Mutating a nanobody against a Mesorhizobium DUF982 protein

The nanobody covered a mostly helical surface of its target, a DUF982 domain-containing protein from Mesorhizobium. Methionine, valine and aromatic side chains formed a hydrophobic patch there, bordered by glutamates and by a loop bearing an aspartate and a lysine.

Target sequence: MKTKRPGIRNGVSHVEGAAEELMAWDTKGPKWTKAVQSCVDAFEGRASPQEVREAFEAAAKEANVYLSPE

Starting nanobody: QVQLQESGGGLEQAGDSLRLSCAASGLTSNALIDGWFRQAPGKEREFVAYIVARSGYTYYTNSVKGRFTISRDNAKNTVYLQMNSLKPEDTAVYYCARLDSDRDSDSRRIPDYWGQGTQVTVSS

Nothing was measured: every structure and outcome described here was a computational prediction. Residues are numbered sequentially along each chain, without an antibody numbering scheme.

In the starting model, binder Leu32, Ile33, Phe37, Leu99 and Ile110 lay over the patch around target Met23, Trp32, Val36 and Val40, while the CDR2 tyrosines faced target Glu16, Glu20 and Phe43. Each step mutated the parent sequence, meaning the best design up to that point.

Step 1. Once R109K was introduced, the nanobody was predicted to bind neither more tightly nor more weakly. Arg109 in CDR3 had no lasting contact with the target, and lysine only grazed target Thr33. The exchange kept the positive charge and altered little at the interface. It was not carried forward.

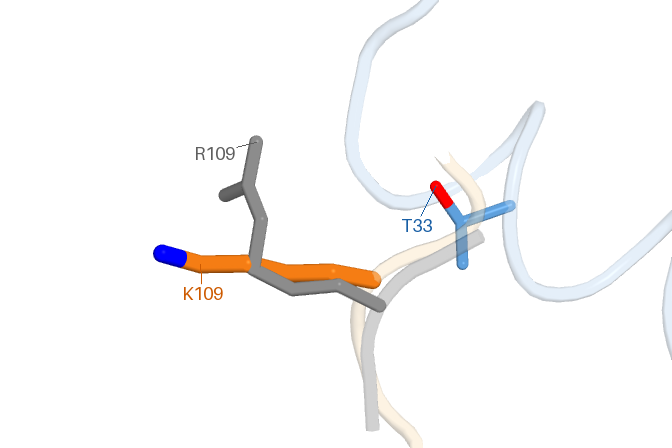
R109K beside target Thr33, with the old side chain in gray, the new one in orange and the target in blue. Only one of the repeated predictions is pictured each time, with dashes for its possible hydrogen bonds; the description keeps to bonds found in a majority of the models.

Step 2. Predicted binding after V52F+Y57I was far worse than that of the parent sequence. Both original CDR2 residues had rested against target Phe43, and Tyr57 had also hydrogen-bonded to target Glu16. The variant could not be placed reliably and was dropped. Isoleucine cannot supply that hydrogen bond, and phenylalanine may have crowded Phe43, but the two effects were not separated.

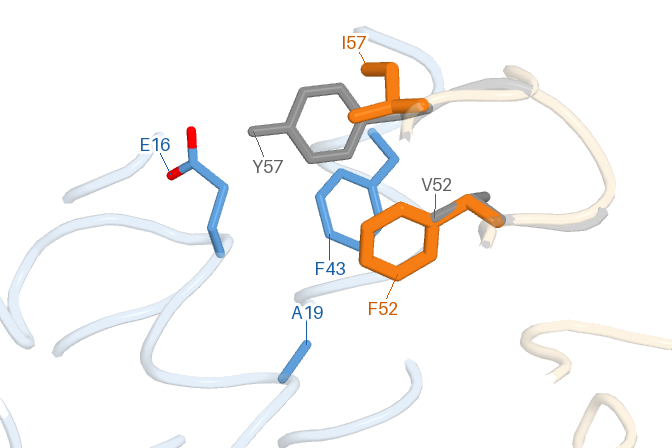
V52F+Y57I laid onto the parent's pose, with target Glu16, Ala19 and Phe43.

Step 3. Swapping in Y50R+I110Y left a much weaker predicted binder, which was discarded. Tyr50 in CDR2 had hydrogen-bonded to the backbone of target Glu16 and lain against Ala19, Glu20, Met23 and Phe43, while Ile110 in CDR3 had covered target Trp32, Thr33 and Val36. No dependable complex emerged. Despite the nearby glutamates, arginine may have suited this partly hydrophobic site poorly, and tyrosine may have been too bulky at 110.

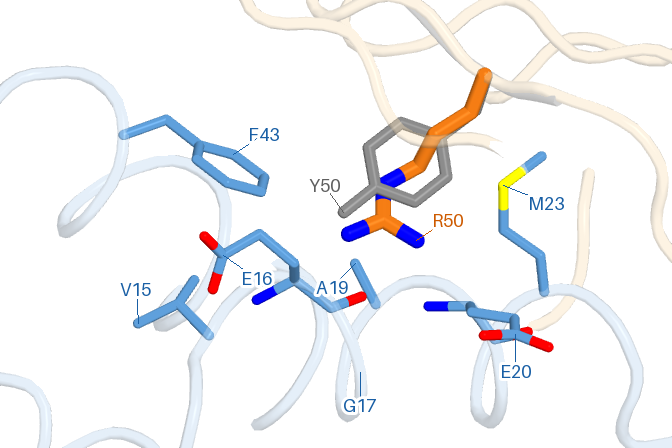
Y50R laid onto the parent's pose, among target residues including Glu16, Glu20, Met23 and Phe43.

Step 4. With Y50A+D112E, the nanobody became a far weaker binder in the model, with no trustworthy placement, and the parent stood. Alanine removed the ring and hydroxyl through which Tyr50 had met the target. Glutamate kept the charge of CDR3 Asp112, which had formed a salt bridge with target Lys28. Losing the tyrosine seemed the likelier cause, although neither mutation was tested alone.

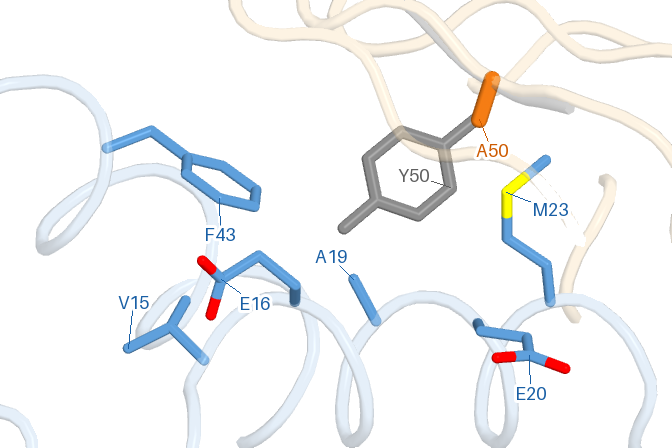
Y50A superimposed on the parent's pose, near target Glu16, Ala19, Glu20, Met23 and Phe43.

Step 5. Computed binding after P111S was better than that of the parent sequence. Neither proline nor serine at this CDR3 position touched the target consistently, so the contacts did not explain the gain. Proline restricts the backbone, and replacing it may have let the neighboring Ile110 and Asp112 settle more comfortably. P111S was carried forward.

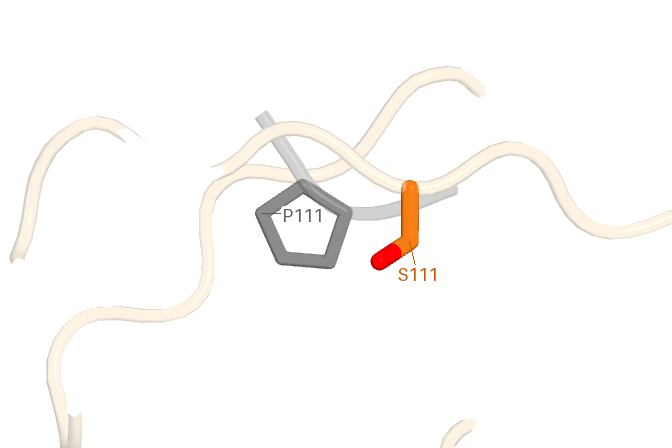
P111S, with no target residue near enough to be drawn.

Step 6. Swapping in L99D+I110L made the expected binding much weaker, and the pair was rejected. Leu99 in CDR3 had nestled among target Met23, Trp32 and Val36, with Ile110 sharing the latter two. The variant's position on the target was uncertain. Burying a carboxylate among nonpolar groups is costly, which suggested L99D as the main problem, though the altered branching at 110 could have contributed.

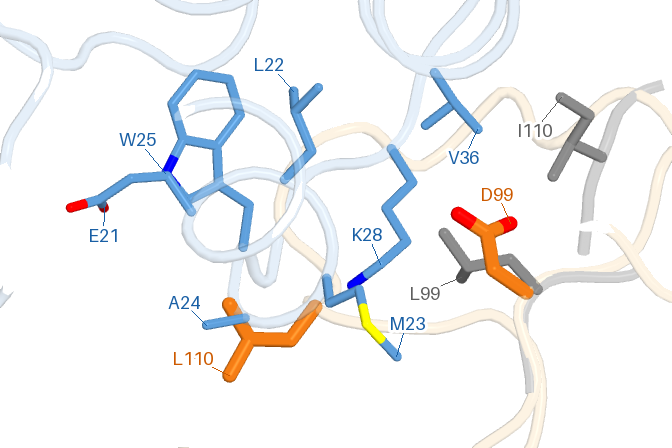
L99D+I110L laid onto the parent's pose, with target residues including Met23, Lys28 and Val36.

Step 7. Once D112S was introduced, the nanobody became a weaker predicted binder. Asp112 had leaned on target Lys28 and paired with its charge. Serine made a hydrogen bond to the same lysine, and the binder shifted on the target. A neutral hydroxyl apparently could not replace the salt bridge, so Asp112 stayed.

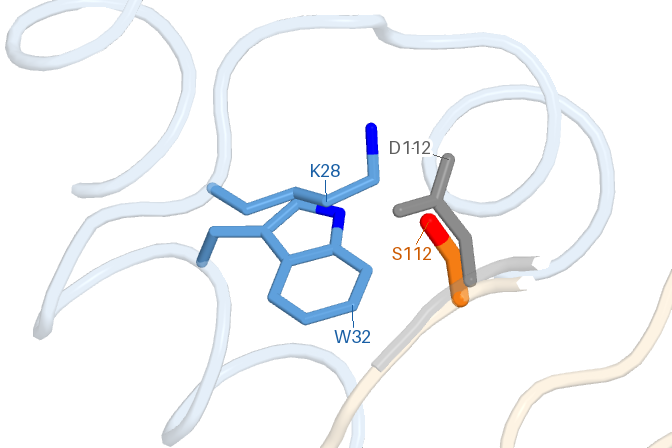
D112S with target Lys28 and Trp32.

Step 8. Modelled binding after I33F+I110V was far worse than that of the parent sequence, which was retained. Ile33 in CDR1 had sat against target Met23 and Val40, and Ile110 against the helix carrying target Trp32. No convincing arrangement was found for the variant. Both replacements were hydrophobic, so size was the probable issue: too much at 33, too little at 110, or both.

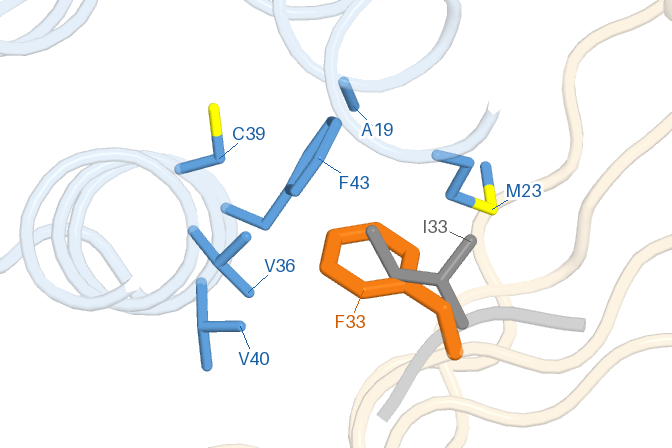
I33F among target residues including Met23, Val36, Val40 and Phe43.

Step 9. Swapping in Y59F left the nanobody a weaker binder in the prediction. Both rings at this CDR2 position lay against target Glu16, and binder Ile110 even gained a contact with target Gln37, so the contacts gave no clear reason for the loss. Tyrosine's hydroxyl may have better suited this acidic, polar edge of the site. Tyr59 was kept.

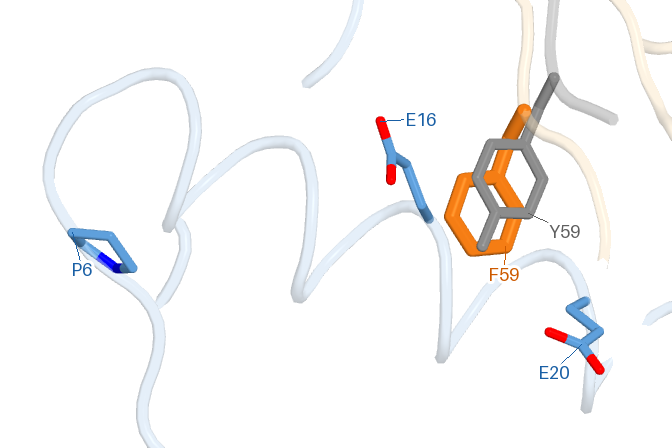
Y59F with target Pro6, Glu16 and Glu20.

Step 10. With R54K in place, predicted binding became neither tighter nor weaker. Arg54 in CDR2 had formed a salt bridge with target Glu44, whereas lysine simply rested against that residue. This suggested that the bridge contributed little, as is common for exposed ion pairs, although lysine did retain the charge. The parent was unchanged.

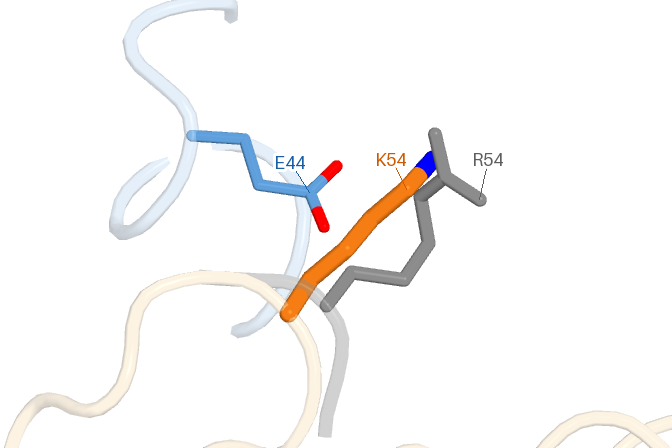
R54K beside target Glu44.

Step 11. Computed binding after D34S was on par with that of the parent sequence. Aspartate and serine at this CDR1 position each only brushed target Met23. The negative charge seemed neither to help nor to hinder, and the mutation was not adopted.

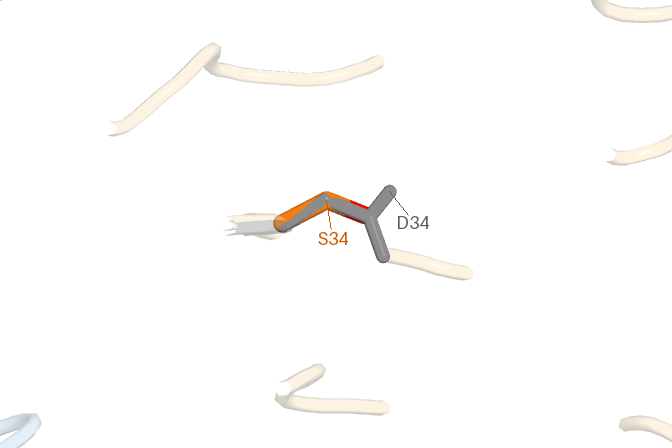
D34S, with no target residue close enough to appear.

Step 12. Swapping in G35R+D112I left a far weaker predicted binder that could not be positioned with confidence, and it was set aside. Gly35 in CDR1 had been in marginal contact with target Met23, where a long, charged arginine may not have fitted. Isoleucine at 112 also removed the charge that paired with target Lys28. Either mutation could have done harm.

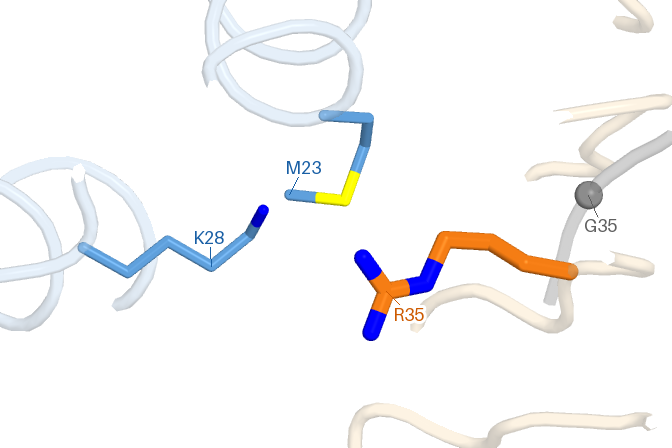
G35R with target Met23 and Lys28.

Step 13. Once S55M+A97V was introduced, the nanobody became a tighter binder in the model. Ser55 in CDR2 had only skimmed target Phe43 and Glu44, but methionine packed against the Phe43 ring. Position 97 in CDR3 remained at the fringe of target Met23, and binder Ile110 picked up target Gln37. Methionine's flexible, sulfur-bearing chain suits aromatic faces and offered a plausible explanation, but its effect was not isolated. Both mutations joined the parent sequence.

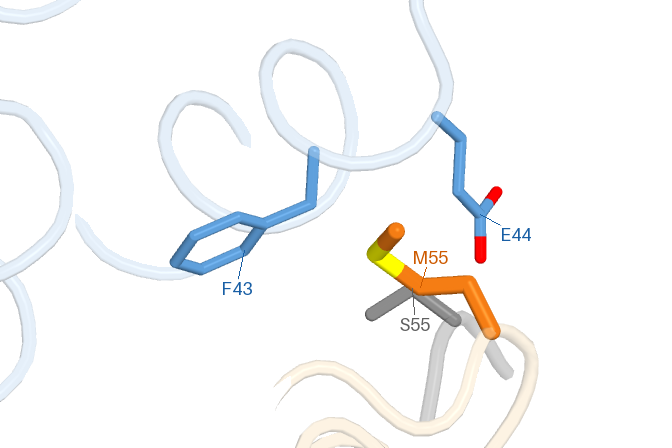
S55M with target Phe43 and Glu44.

Step 14. Predicted binding after Y50W+Y57W was far worse than that of the parent sequence. Both tyrosines had hydrogen-bonded to target Glu16 and touched target Phe43, and the variant had no reliable binding geometry. Tryptophan is aromatic too, but it is larger and holds its hydrogen-bond donor elsewhere, so aromatic character alone was apparently insufficient in at least one position. The tyrosines stayed.

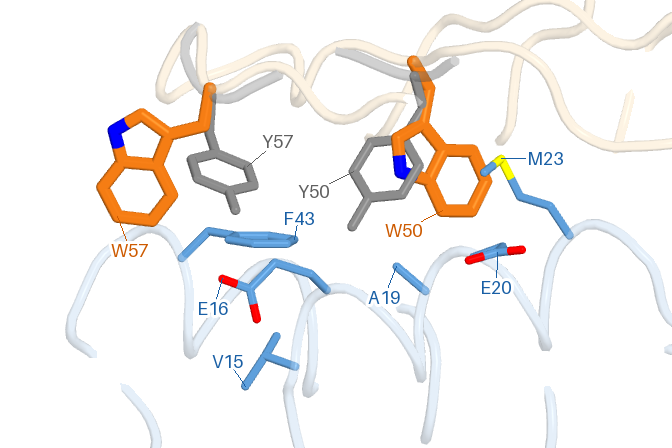
Y50W+Y57W laid onto the parent's pose, near target Glu16, Glu20, Met23 and Phe43.

Step 15. Swapping in S29D+R109K left an about equally good predicted binder. Neither position 29 in CDR1 nor position 109 in CDR3 held a persistent target contact before or after. An added negative charge away from the interface seemed to matter little, and the pair was not kept.

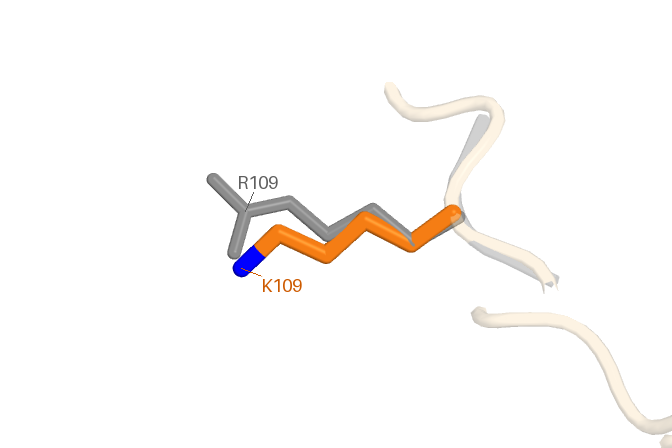
R109K, with no target residue within drawing range.

Step 16. With Y57L+R108V, expected binding became much weaker, and the parent was retained. Tyr57 had lain against target Glu16 and Phe43, hydrogen-bonding to the former, whereas Arg108 in CDR3 had scarcely reached target Thr33. The new complex was too uncertain to interpret. Loss of the tyrosine was the likelier cause, consistent with steps 2 and 14, although each of these changed a second residue too.

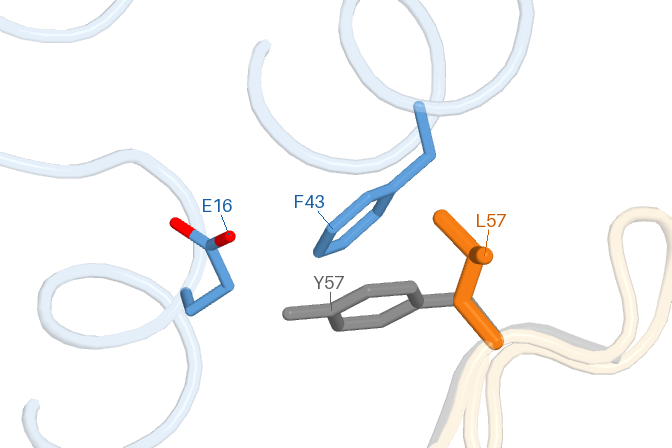
Y57L superimposed on the parent's pose, with target Glu16 and Phe43.

Step 17. Modelled binding after V52I+R54S was better than that of the parent sequence. Isoleucine at 52 kept valine's contact with target Phe43 while offering slightly more hydrocarbon. Arg54 had paired with target Glu44 but had also sat near the like-charged target Arg46; serine hydrogen-bonded to Glu44 without that repulsion. Fuller packing, electrostatic relief or both may have produced the gain, and both mutations were kept.

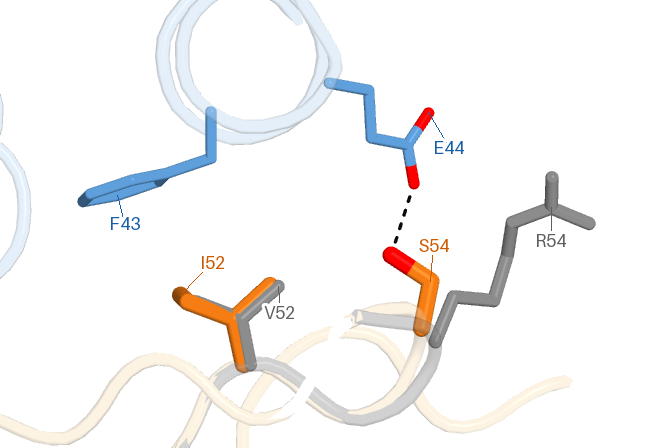
V52I+R54S with target Phe43 and Glu44.

The best design overall carried V52I+R54S+S55M+A97V+P111S. It was predicted to bind far better than the starting nanobody, and its interface was modelled with confidence.

Final sequence: QVQLQESGGGLEQAGDSLRLSCAASGLTSNALIDGWFRQAPGKEREFVAYIIASMGYTYYTNSVKGRFTISRDNAKNTVYLQMNSLKPEDTAVYYCVRLDSDRDSDSRRISDYWGQGTQVTVSS

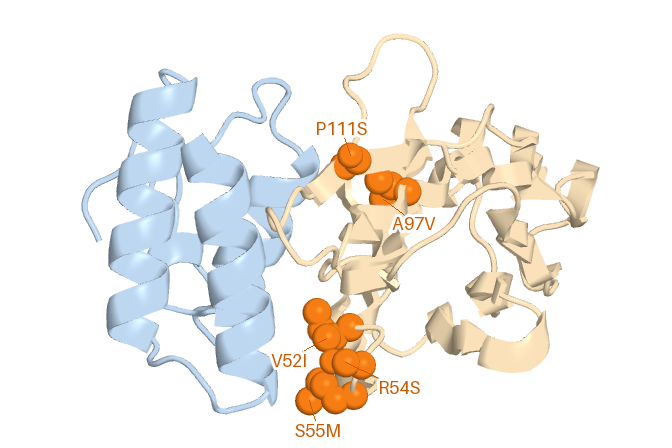
The whole final complex, with the target in pale blue, the binder in pale orange and the side chains that differ from the start as orange spheres.

Against this target, the predictions favored a hydrophobic center, with binder Leu32, Ile33, Phe37, Leu99 and Ile110 covering target Met23, Trp32, Val36 and Val40. Along the helix bearing target Glu16 and Glu20, they favored tyrosines at binder positions 50, 57 and 59, which combine a flat ring with a polar tip. Single mutations supported tyrosine at 59 and aspartate at 112, opposite target Lys28. The evidence for positions 33, 50, 57, 99 and 110 came from paired mutations, and that for 32 and 37 from contacts alone.

Around target Phe43 and Glu44, the favored combination was isoleucine at 52, a small neutral hydrogen-bonding residue at 54 and methionine at 55, accompanied in CDR3 by valine at 97 and serine at 111. The predictions argued against putting charges or bulkier rings into the hydrophobic center, replacing the interface tyrosines, or removing the negative charge that faced target Lys28.